The target, a metallopeptidase from Gammaproteobacteria: MIAQLTAEQEQLVIDETARYIQLANSLLSTDYQVIPVKFDLTGHTIGMYKRSREQILIRYNALIFSKYFKQNLQQTVPHEVAHYIIDKQFSKKKVLPHGPEWRAMMQQFGAKASRTAQYDLSDIPKRRYSTVPYRCDCQTHQLGVRRHNKVVQRKTNYFCRQCGELLKAV

The starting design, an 86-residue minibinder: NDDDDVLSPDEQAAALKAFYRWLVRQGGRLKGRDRRAYRRYIRRYRRLRRRFDANEGNVAAQTRVLERIVRLSKRFFRRLMRAAAQ

Modelled complex:
Amino acid sequence: MIAQLTAEQEQLVIDETARYIQLANSLLSTDYQVIPVKFDLTGHTIGMYKRSREQILIRYNALIFSKYFKQNLQQTVPHEVAHYIIDKQFSKKKVLPHGPEWRAMMQQFGAKASRTAQYDLSDIPKRRYSTVPYRCDCQTHQLGVRRHNKVVQRKTNYFCRQCGELLKAV
Amino acid sequence: NDDDDVLSPDEQAAALKAFYRWLVRQGGRLKGRDRRAYRRYIRRYRRLRRRFDANEGNVAAQTRVLERIVRLSKRFFRRLMRAAAQ
């Protein structure tokens, strides 16, 4: 079993994330805010910069970080920070993930601009599609557990993209 | 983790706005009874959209408003299709 990240290890990742943001601020003469970090990714996704209407944050996979802690500090952290910085620099333009702008930022961070880490993840569970059936008039949808829990907790609802109807649990 | 086939309330509101804009473009040539329905659709959509915006943070109220916009938009869409077939 892979050990969970300790609170100390989580804080080190948070601090390294902040350090890269402040490094970018120094290099670009900007004042972008240090944004929240969460350790809530599962499956084989290592990290993710997320921007939504409600929040901007960076998410990391705690199990993958525990297995490859030093490598992730050196590569995943600047990778996700680069996405944040590029989003701030080019906020109204369409920018391809891992495009020339992102690669230039990674180079300034002194980090390898690789899209794929060469990790052995065979001992980390792949995301199981634990889903709950929901229905509209036209079809059945399989909602992931996180979305299902939000519906149960009355935090949101979901609608069918095709017919527009509210989805109800089967 | 593919969520393309379902929409959150904000995503649904955006999709319904895009559908509204398309429906308005298609309905501009309607006449008679159909033109009255077209004008009614625009007025009702605008009122419901204001109500959606006014209920930020109230999931139940926003959900009810979105369901009404869906029904309203589908009724008007069916009228457009019927008019185009004649």
């Amino acid at each position: 079993m892979i050990a969970q990240l300790t609170a100390e290890q989580e804080q080190l990742v948070i601090d390294e994330t902040a350090r890269y943001i402040q490094l970018a601020n120094s290099l670009l003469s900007t004042d972008y805010q240090v944004i929240p970090v969460k350790f809530d990714l599962t499956g084989h996704t290592i990290g993710m910069y997320k921007r939504s209407r409600e929040q901007i944050l960076i998410r990391y996979n705690a199990l993958i970080f525990s297995k490859y802690f030093k490598q992730n500090l050196q590569q995943t952290v600047p990778h996700e920070v680069a996405h944040y910085i590029i989003d701030k620099q080019f906020s109204k333009k369409k920018v391809l993930p891992h495009g020339p702008e992102w690669r230039a930022m990674m180079q300034q961070f002194g980090a390898k601009a690789s899209r794929t880490a060469q990790y052995d993840l065979s001992d980390i569970p792949k995301r199981r599609y634990s889903t709950v059936p929901y229905r509209c008039d036209c079809q059945t949808h399989q909602l992931g557990v996180r979305r299902h829990n939000k519906v149960v907790q009355r935090k949101t609802n979901y609608f069918c993209r095709q017919c527009g109807e509210l989805l109800k649990a089967v | 983790n593919d969520d393309d086939d379902v929409l959150s309330p904000d995503e649904q509101a955006a999709a319904l706005k895009a559908f509204y804009r398309w429906l308005v473009r298609q309905g501009g040539r309607l006449k008679g009874r159909d033109r009255r329905a077209y004008r009614r659709y625009i007025r009702r959509y605008r009122r419901l959209r204001r109500r959606f915006d006014a209920n930020e943070g109230n999931v139940a109220a926003q959900t009810r408003v979105l369901e009404r916009i869906v029904r309203l938009s589908k009724r008007f869409f069916r009228r457009l299709m019927r008019a185009a077939a004649q």

The site consisted mostly of loop residues between the target's Arg154 and Leu167, with strand residues His141 and Leu143 and helical Arg147 alongside. The binder's N-terminal loop lay against it, Asp5 and Leu7 forming backbone hydrogen bonds with target Arg161 and Phe159, respectively, while its first and third helices added side-chain contacts. All structures and outcomes here were computed from modelled interfaces, not measured.

The first design combined Ser8Gly and Pro9Ile where the binder's loop entered the first helix. Ser8 had only grazed target Asn157, Tyr158 and Phe159, and Pro9 had rested on Phe159. The modelled interaction got stronger, and both replacements were kept. The binder shifted, with Ile9 against target Thr156 and Gly8 still making only glancing contact. A more flexible junction may have let it settle better, though the two effects were not separated.

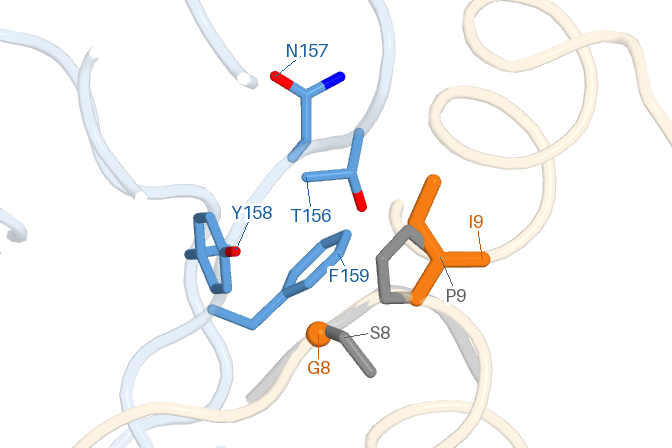
Pro9Ile and Ser8Gly beside target Thr156 to Phe159, the old binder laid onto the new pose, with old side chains gray, new ones orange and target residues blue. In every panel, a dashed line is a polar contact in that particular model; the discussion ignores those that don't recur across predictions.

Ala18Glu, Thr63Asp and Phe77Tyr came next. Ala18 had no steady partner, while in the third helix Thr63 hydrogen-bonded to target Asn157 and touched Leu166, and Phe77 lay against target Glu101. Computed binding fell far below that of the best design so far. No reliable pose emerged, but a carboxylate at position 63 may have been costly to bury beside a leucine.

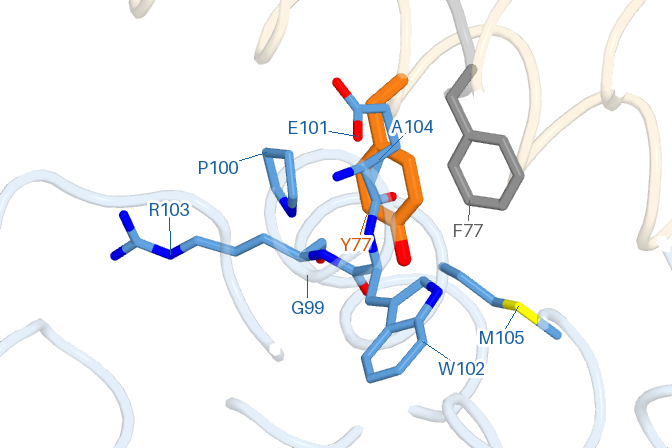
Phe77Tyr near target Glu101 and its neighbours, with the variant laid onto the earlier pose.

Another design paired Leu7Tyr with Ala14Lys. Besides its backbone bond, Leu7 leaned on target Arg161, whereas Ala14, in the first helix, had no lasting contact. The result was expected to be a much weaker binder. It could not be placed with confidence, leaving unclear which replacement was responsible.

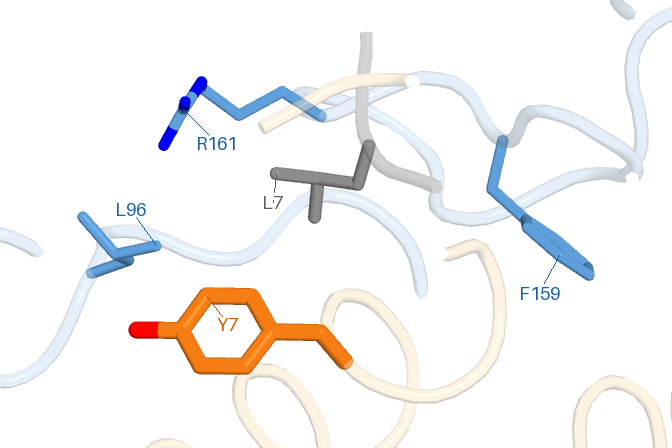
Leu7Tyr near target Leu96, Phe159 and Arg161, with the variant laid onto the earlier pose.

Val6Arg and Leu7Val changed adjacent loop residues, joined by Arg82Asn at a position without steady contact. Val6 had nestled among target His141, Tyr158 and Leu167, and Leu7 against Arg161. The modelled interaction became far weaker. Val7 kept the backbone bond, and binder Glu11 gained a salt bridge to target Arg161. Arg6 touched target Leu143 and Leu167 and hydrogen-bonded to the Gln142 backbone, but it also approached Arg147. Charge repulsion and the loss of a compact nonpolar side chain probably outweighed the gains.

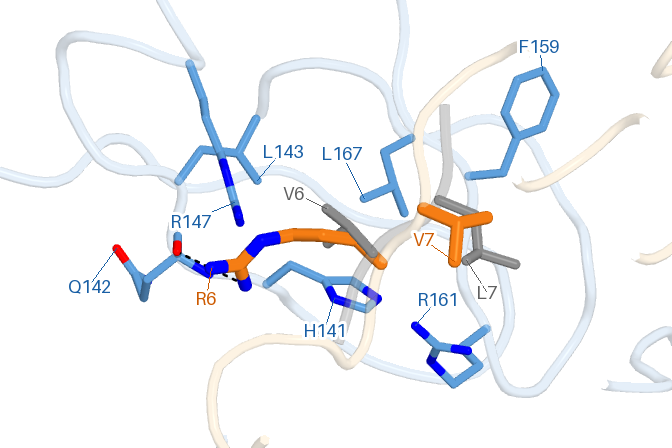
Val6Arg and Leu7Val among target Gln142, Leu143, Arg147, Phe159, Arg161 and Leu167.

Phe19Arg and Phe77Ala replaced two helical aromatics that touched target Phe90 and Glu101, respectively, outside the main site. Computed binding went down sharply, and no dependable pose was found. Losing both rings might have disturbed those outlying contacts or the packing of the binder's own helices.

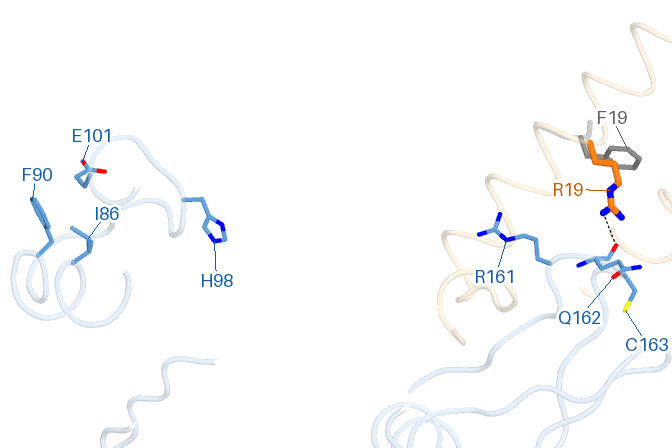
Phe19Arg with target residues including Phe90, His98 and Glu101.

In the design carrying Asp5Glu and Leu23Glu, only the first replacement involved a contact residue: Asp5 hydrogen-bonded to target His141 as well as to the Arg161 backbone. A much weaker binder was predicted, with no clear placement. The longer acid may have fitted His141 poorly, or a charge at position 23 may have unsettled the first helix's packing.

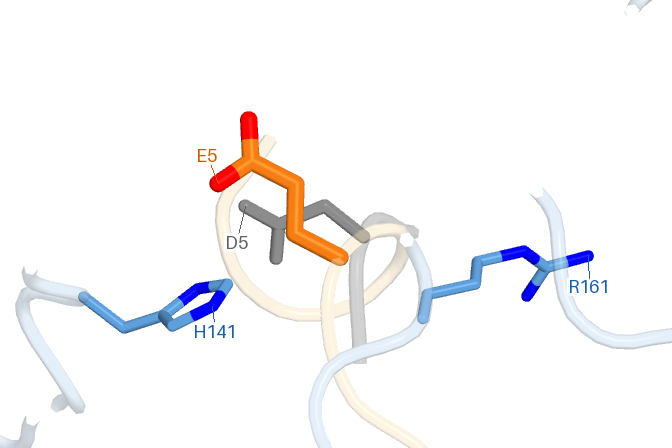
Asp5Glu beside target His141 and Arg161.

Leu7Tyr was then combined with Gln12Leu. Leu7 lay on target Arg161, while Gln12, in the first helix, touched target Phe159 and hydrogen-bonded to the Gly164 backbone. Computed binding went up, and both replacements joined the best design so far. Tyr7 preserved leucine's contacts, and Leu12 gave up the hydrogen bond but stayed on Phe159. As the binder shifted, its Val6 gained a backbone hydrogen bond and its Glu11 a salt bridge, both to target Arg161, and its Thr63 reached target Phe159. More nonpolar cover for that ring plausibly helped. Since Tyr7 was tolerated here, its earlier setback probably reflected Ala14Lys or that particular pairing.

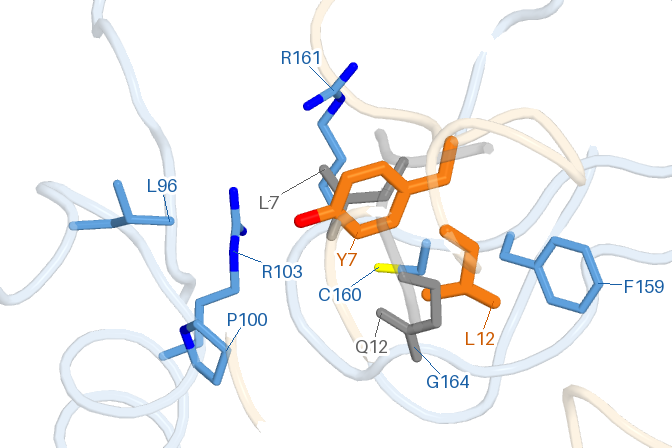
Leu7Tyr and Gln12Leu with target residues including Phe159, Arg161 and Gly164.

Asp2Ala, Tyr7Arg and Glu67Tyr followed. Asp2 had no regular partner, Tyr7 rested on target Arg161, and Glu67, in the third helix, on target Leu166. The modelled interaction got much weaker. Arg7 retained the backbone bond but set its positive charge beside Arg161, a likely penalty, while Tyr67 traded Leu166 for a hydrogen bond to target Glu165. The binder also moved, losing packing against target Phe90, Glu101 and Cys163.

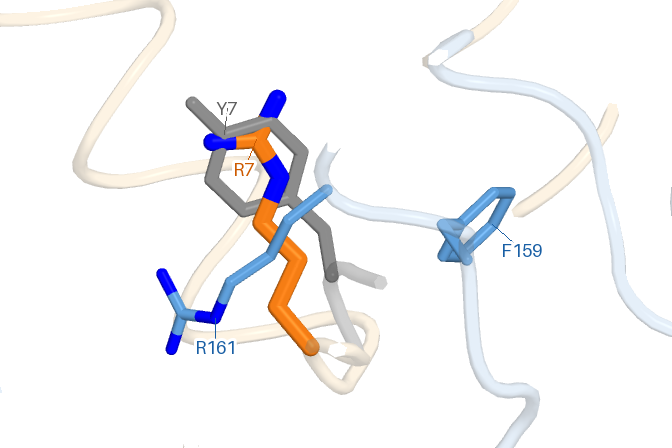
Tyr7Arg beside target Phe159 and Arg161, with the old binder laid onto the new pose.

The next design carried Val6Ser, Gln26Ala and Leu66Arg. Val6 occupied the target's His141, Tyr158 and Leu167 patch, Leu66 met target Phe159 from the third helix, and Gln26 made no steady contact. Computed binding dropped steeply. The pose was uncertain, but putting polar groups at two nonpolar contacts offered a plausible explanation.

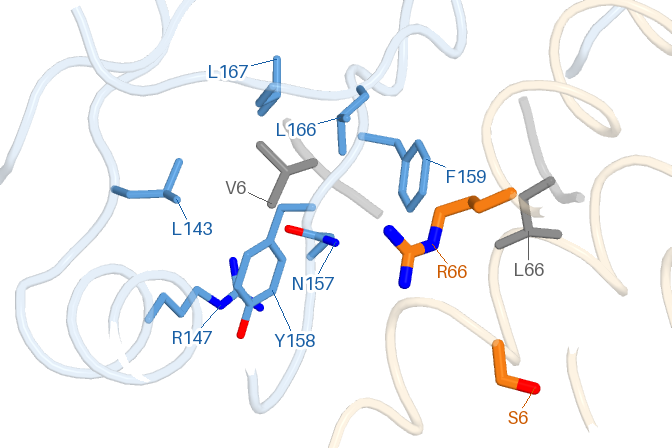
Val6Ser and Leu66Arg near target Tyr158, Phe159 and Leu167, with the variant laid onto the earlier pose.

Asp2Asn, Ile9Leu and Trp22His altered the unengaged Asp2 and two first-helix residues, Ile9 on target Thr156 and Trp22 on target Phe90. This design was expected to bind far more weakly and had no trustworthy pose. The different branching at position 9 or the smaller, more polar ring at 22 could have mattered.

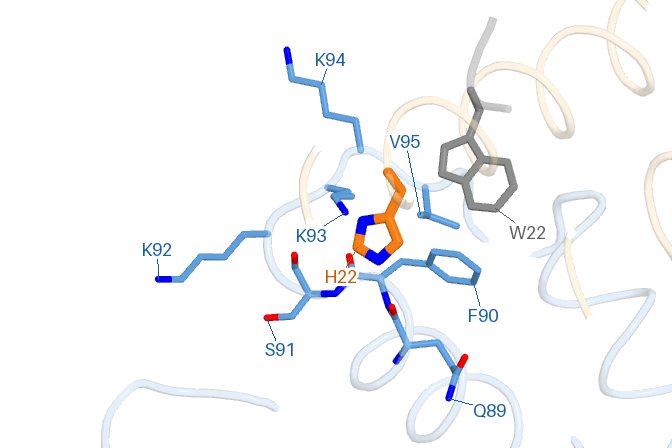
Trp22His near target Gln89 to Val95, with the variant laid onto the earlier pose.

Asp2Val and Asp5Trp removed two acids from the binder's loop, one free of steady contact and the other bonded to target His141 and Arg161. The modelled interaction weakened greatly. In a shifted pose, Trp5 kept the backbone bond and lay on Arg161 but abandoned His141. Binder Val2 and Asp3 reached target Tyr129 and Gln142, respectively, while binder Asp4 lost its bond to Arg161 and the contacts with target Phe90 and Glu101 disappeared. Together with Asp5Glu, this suggested that His141 suited a short polar partner, although neither replacement was tried alone.

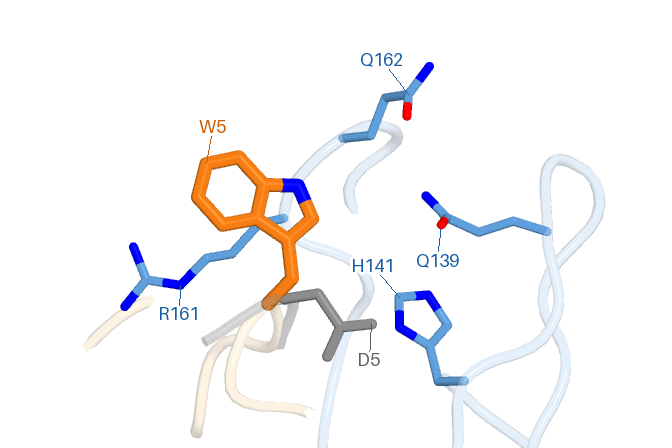
Asp5Trp with target Gln139, His141, Arg161 and Gln162.

Gly8Pro, Leu66Phe and Glu67Arg were introduced together. Gly8 had brushed target residues 157 to 159, and Leu66 and Glu67 had covered target Phe159 and Leu166. Computed binding went far down, and no convincing arrangement was found. Proline may have constrained the loop, or the larger side chains may have crowded the third helix's contact face.

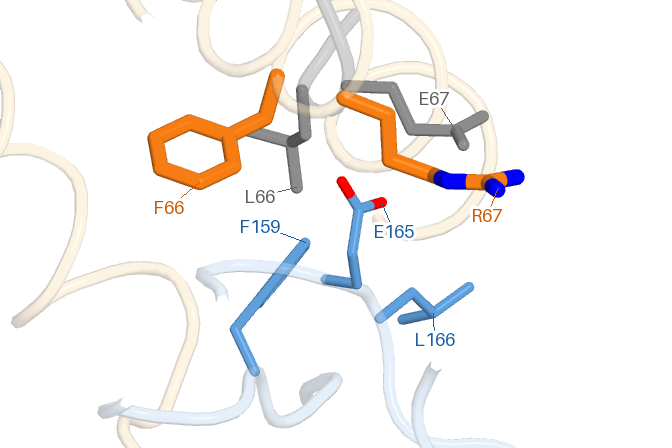
Glu67Arg and Leu66Phe beside target Phe159, Glu165 and Leu166.

Val6Gln and Thr63Tyr changed the valine against target His141, Tyr158 and Leu167 and the threonine that bonded to target Asn157 while touching Phe159 and Leu166. A far weaker binder was expected, and its position remained unresolved. Both old residues were small and beta-branched, so their larger replacements may have fitted poorly.

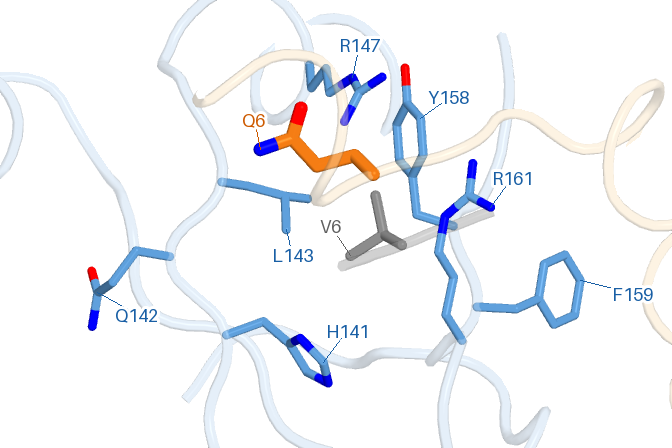
Val6Gln near target His141, Leu143, Arg147 and Tyr158, with the variant laid onto the earlier pose.

Phe19Arg appeared again, with Ile69Met and Met81Lys in the third helix. By then Phe19 only skimmed target Glu101, Ile69 had no steady contact, and Met81 touched target Phe90. The modelled interaction got stronger, and all three were carried forward. None of the new residues held a steady target contact, and the repositioned binder shed packing against target Phe90, Glu101 and Cys163, so the contacts did not explain the gain. The earlier loss with Phe19Arg may have come from Phe77Ala or from the different background.

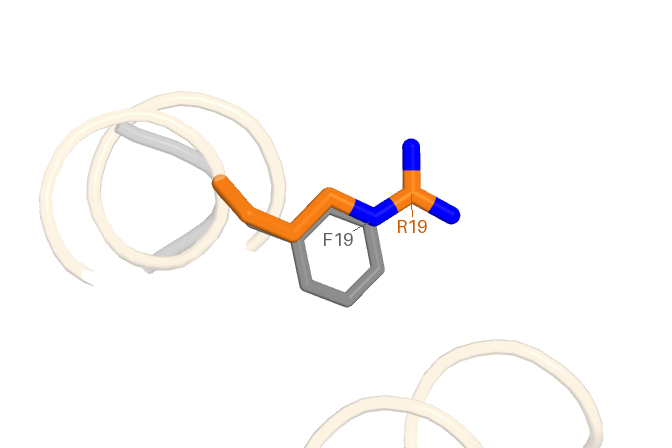
Phe19Arg, with the old binder laid onto the new pose and no target residue close enough to be drawn.

Val6Ser was also paired with Thr63Phe. Val6 still sat against target His141, Tyr158 and Leu167, and Thr63 among target Asn157, Phe159 and Leu166. Computed binding went down markedly, with no reliable pose. Serine offered less nonpolar surface and phenylalanine lacked threonine's hydroxyl, so either could have contributed.

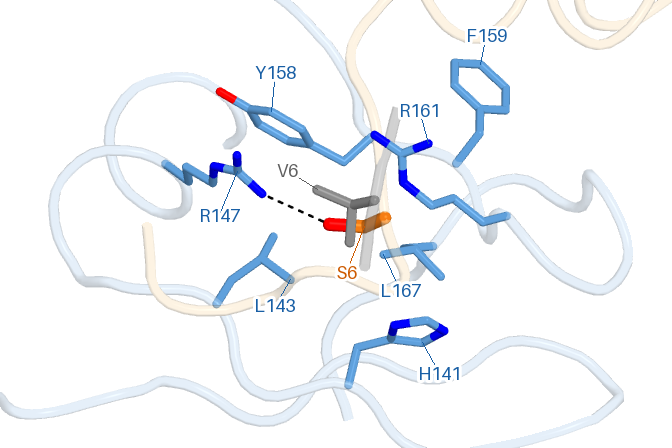
Val6Ser with target residues including His141, Tyr158 and Leu167.

The best design overall carried Leu7Tyr, Ser8Gly, Pro9Ile, Gln12Leu, Phe19Arg, Ile69Met and Met81Lys. Its interface was modelled with confidence, and it was expected to be a far stronger binder than the starting design.

Its sequence: NDDDDVYGIDELAAALKARYRWLVRQGGRLKGRDRRAYRRYIRRYRRLRRRFDANEGNVAAQTRVLERMVRLSKRFFRRLKRAAAQ

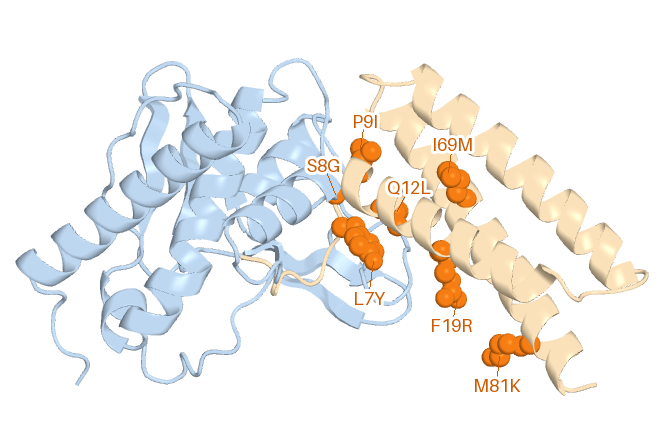
The whole final complex, with the target pale blue, the binder pale orange and side chains that differ from the start as orange spheres.

The predictions favored a binder whose loop paired its backbone with target Phe159 and Arg161. On that loop they preferred a short acid at position 5 for target His141, a compact nonpolar valine at 6 for target Tyr158 and Leu167, and uncharged tyrosine or leucine at 7, followed by glycine and isoleucine. Binder Asp4 and Glu11 complemented target Arg147 and Arg161 with salt bridges. From the helices, the favored arrangement placed Leu12 and Leu66 on target Phe159, the small hydroxyl-bearing Thr63 at target Asn157, Val59 on target Lys155 and Thr156, Glu67 on target Leu166, and Lys74 at the target's Cys163 backbone. Outlying contacts with target Phe90 and Glu101 appeared dispensable. The predictions disfavored designs with positive charge at binder positions 6 or 7, polar residues at 6, longer ones at 5, or charged or aromatic ones at 63 and 66, though each of these preferences was inferred from replacements made in combination.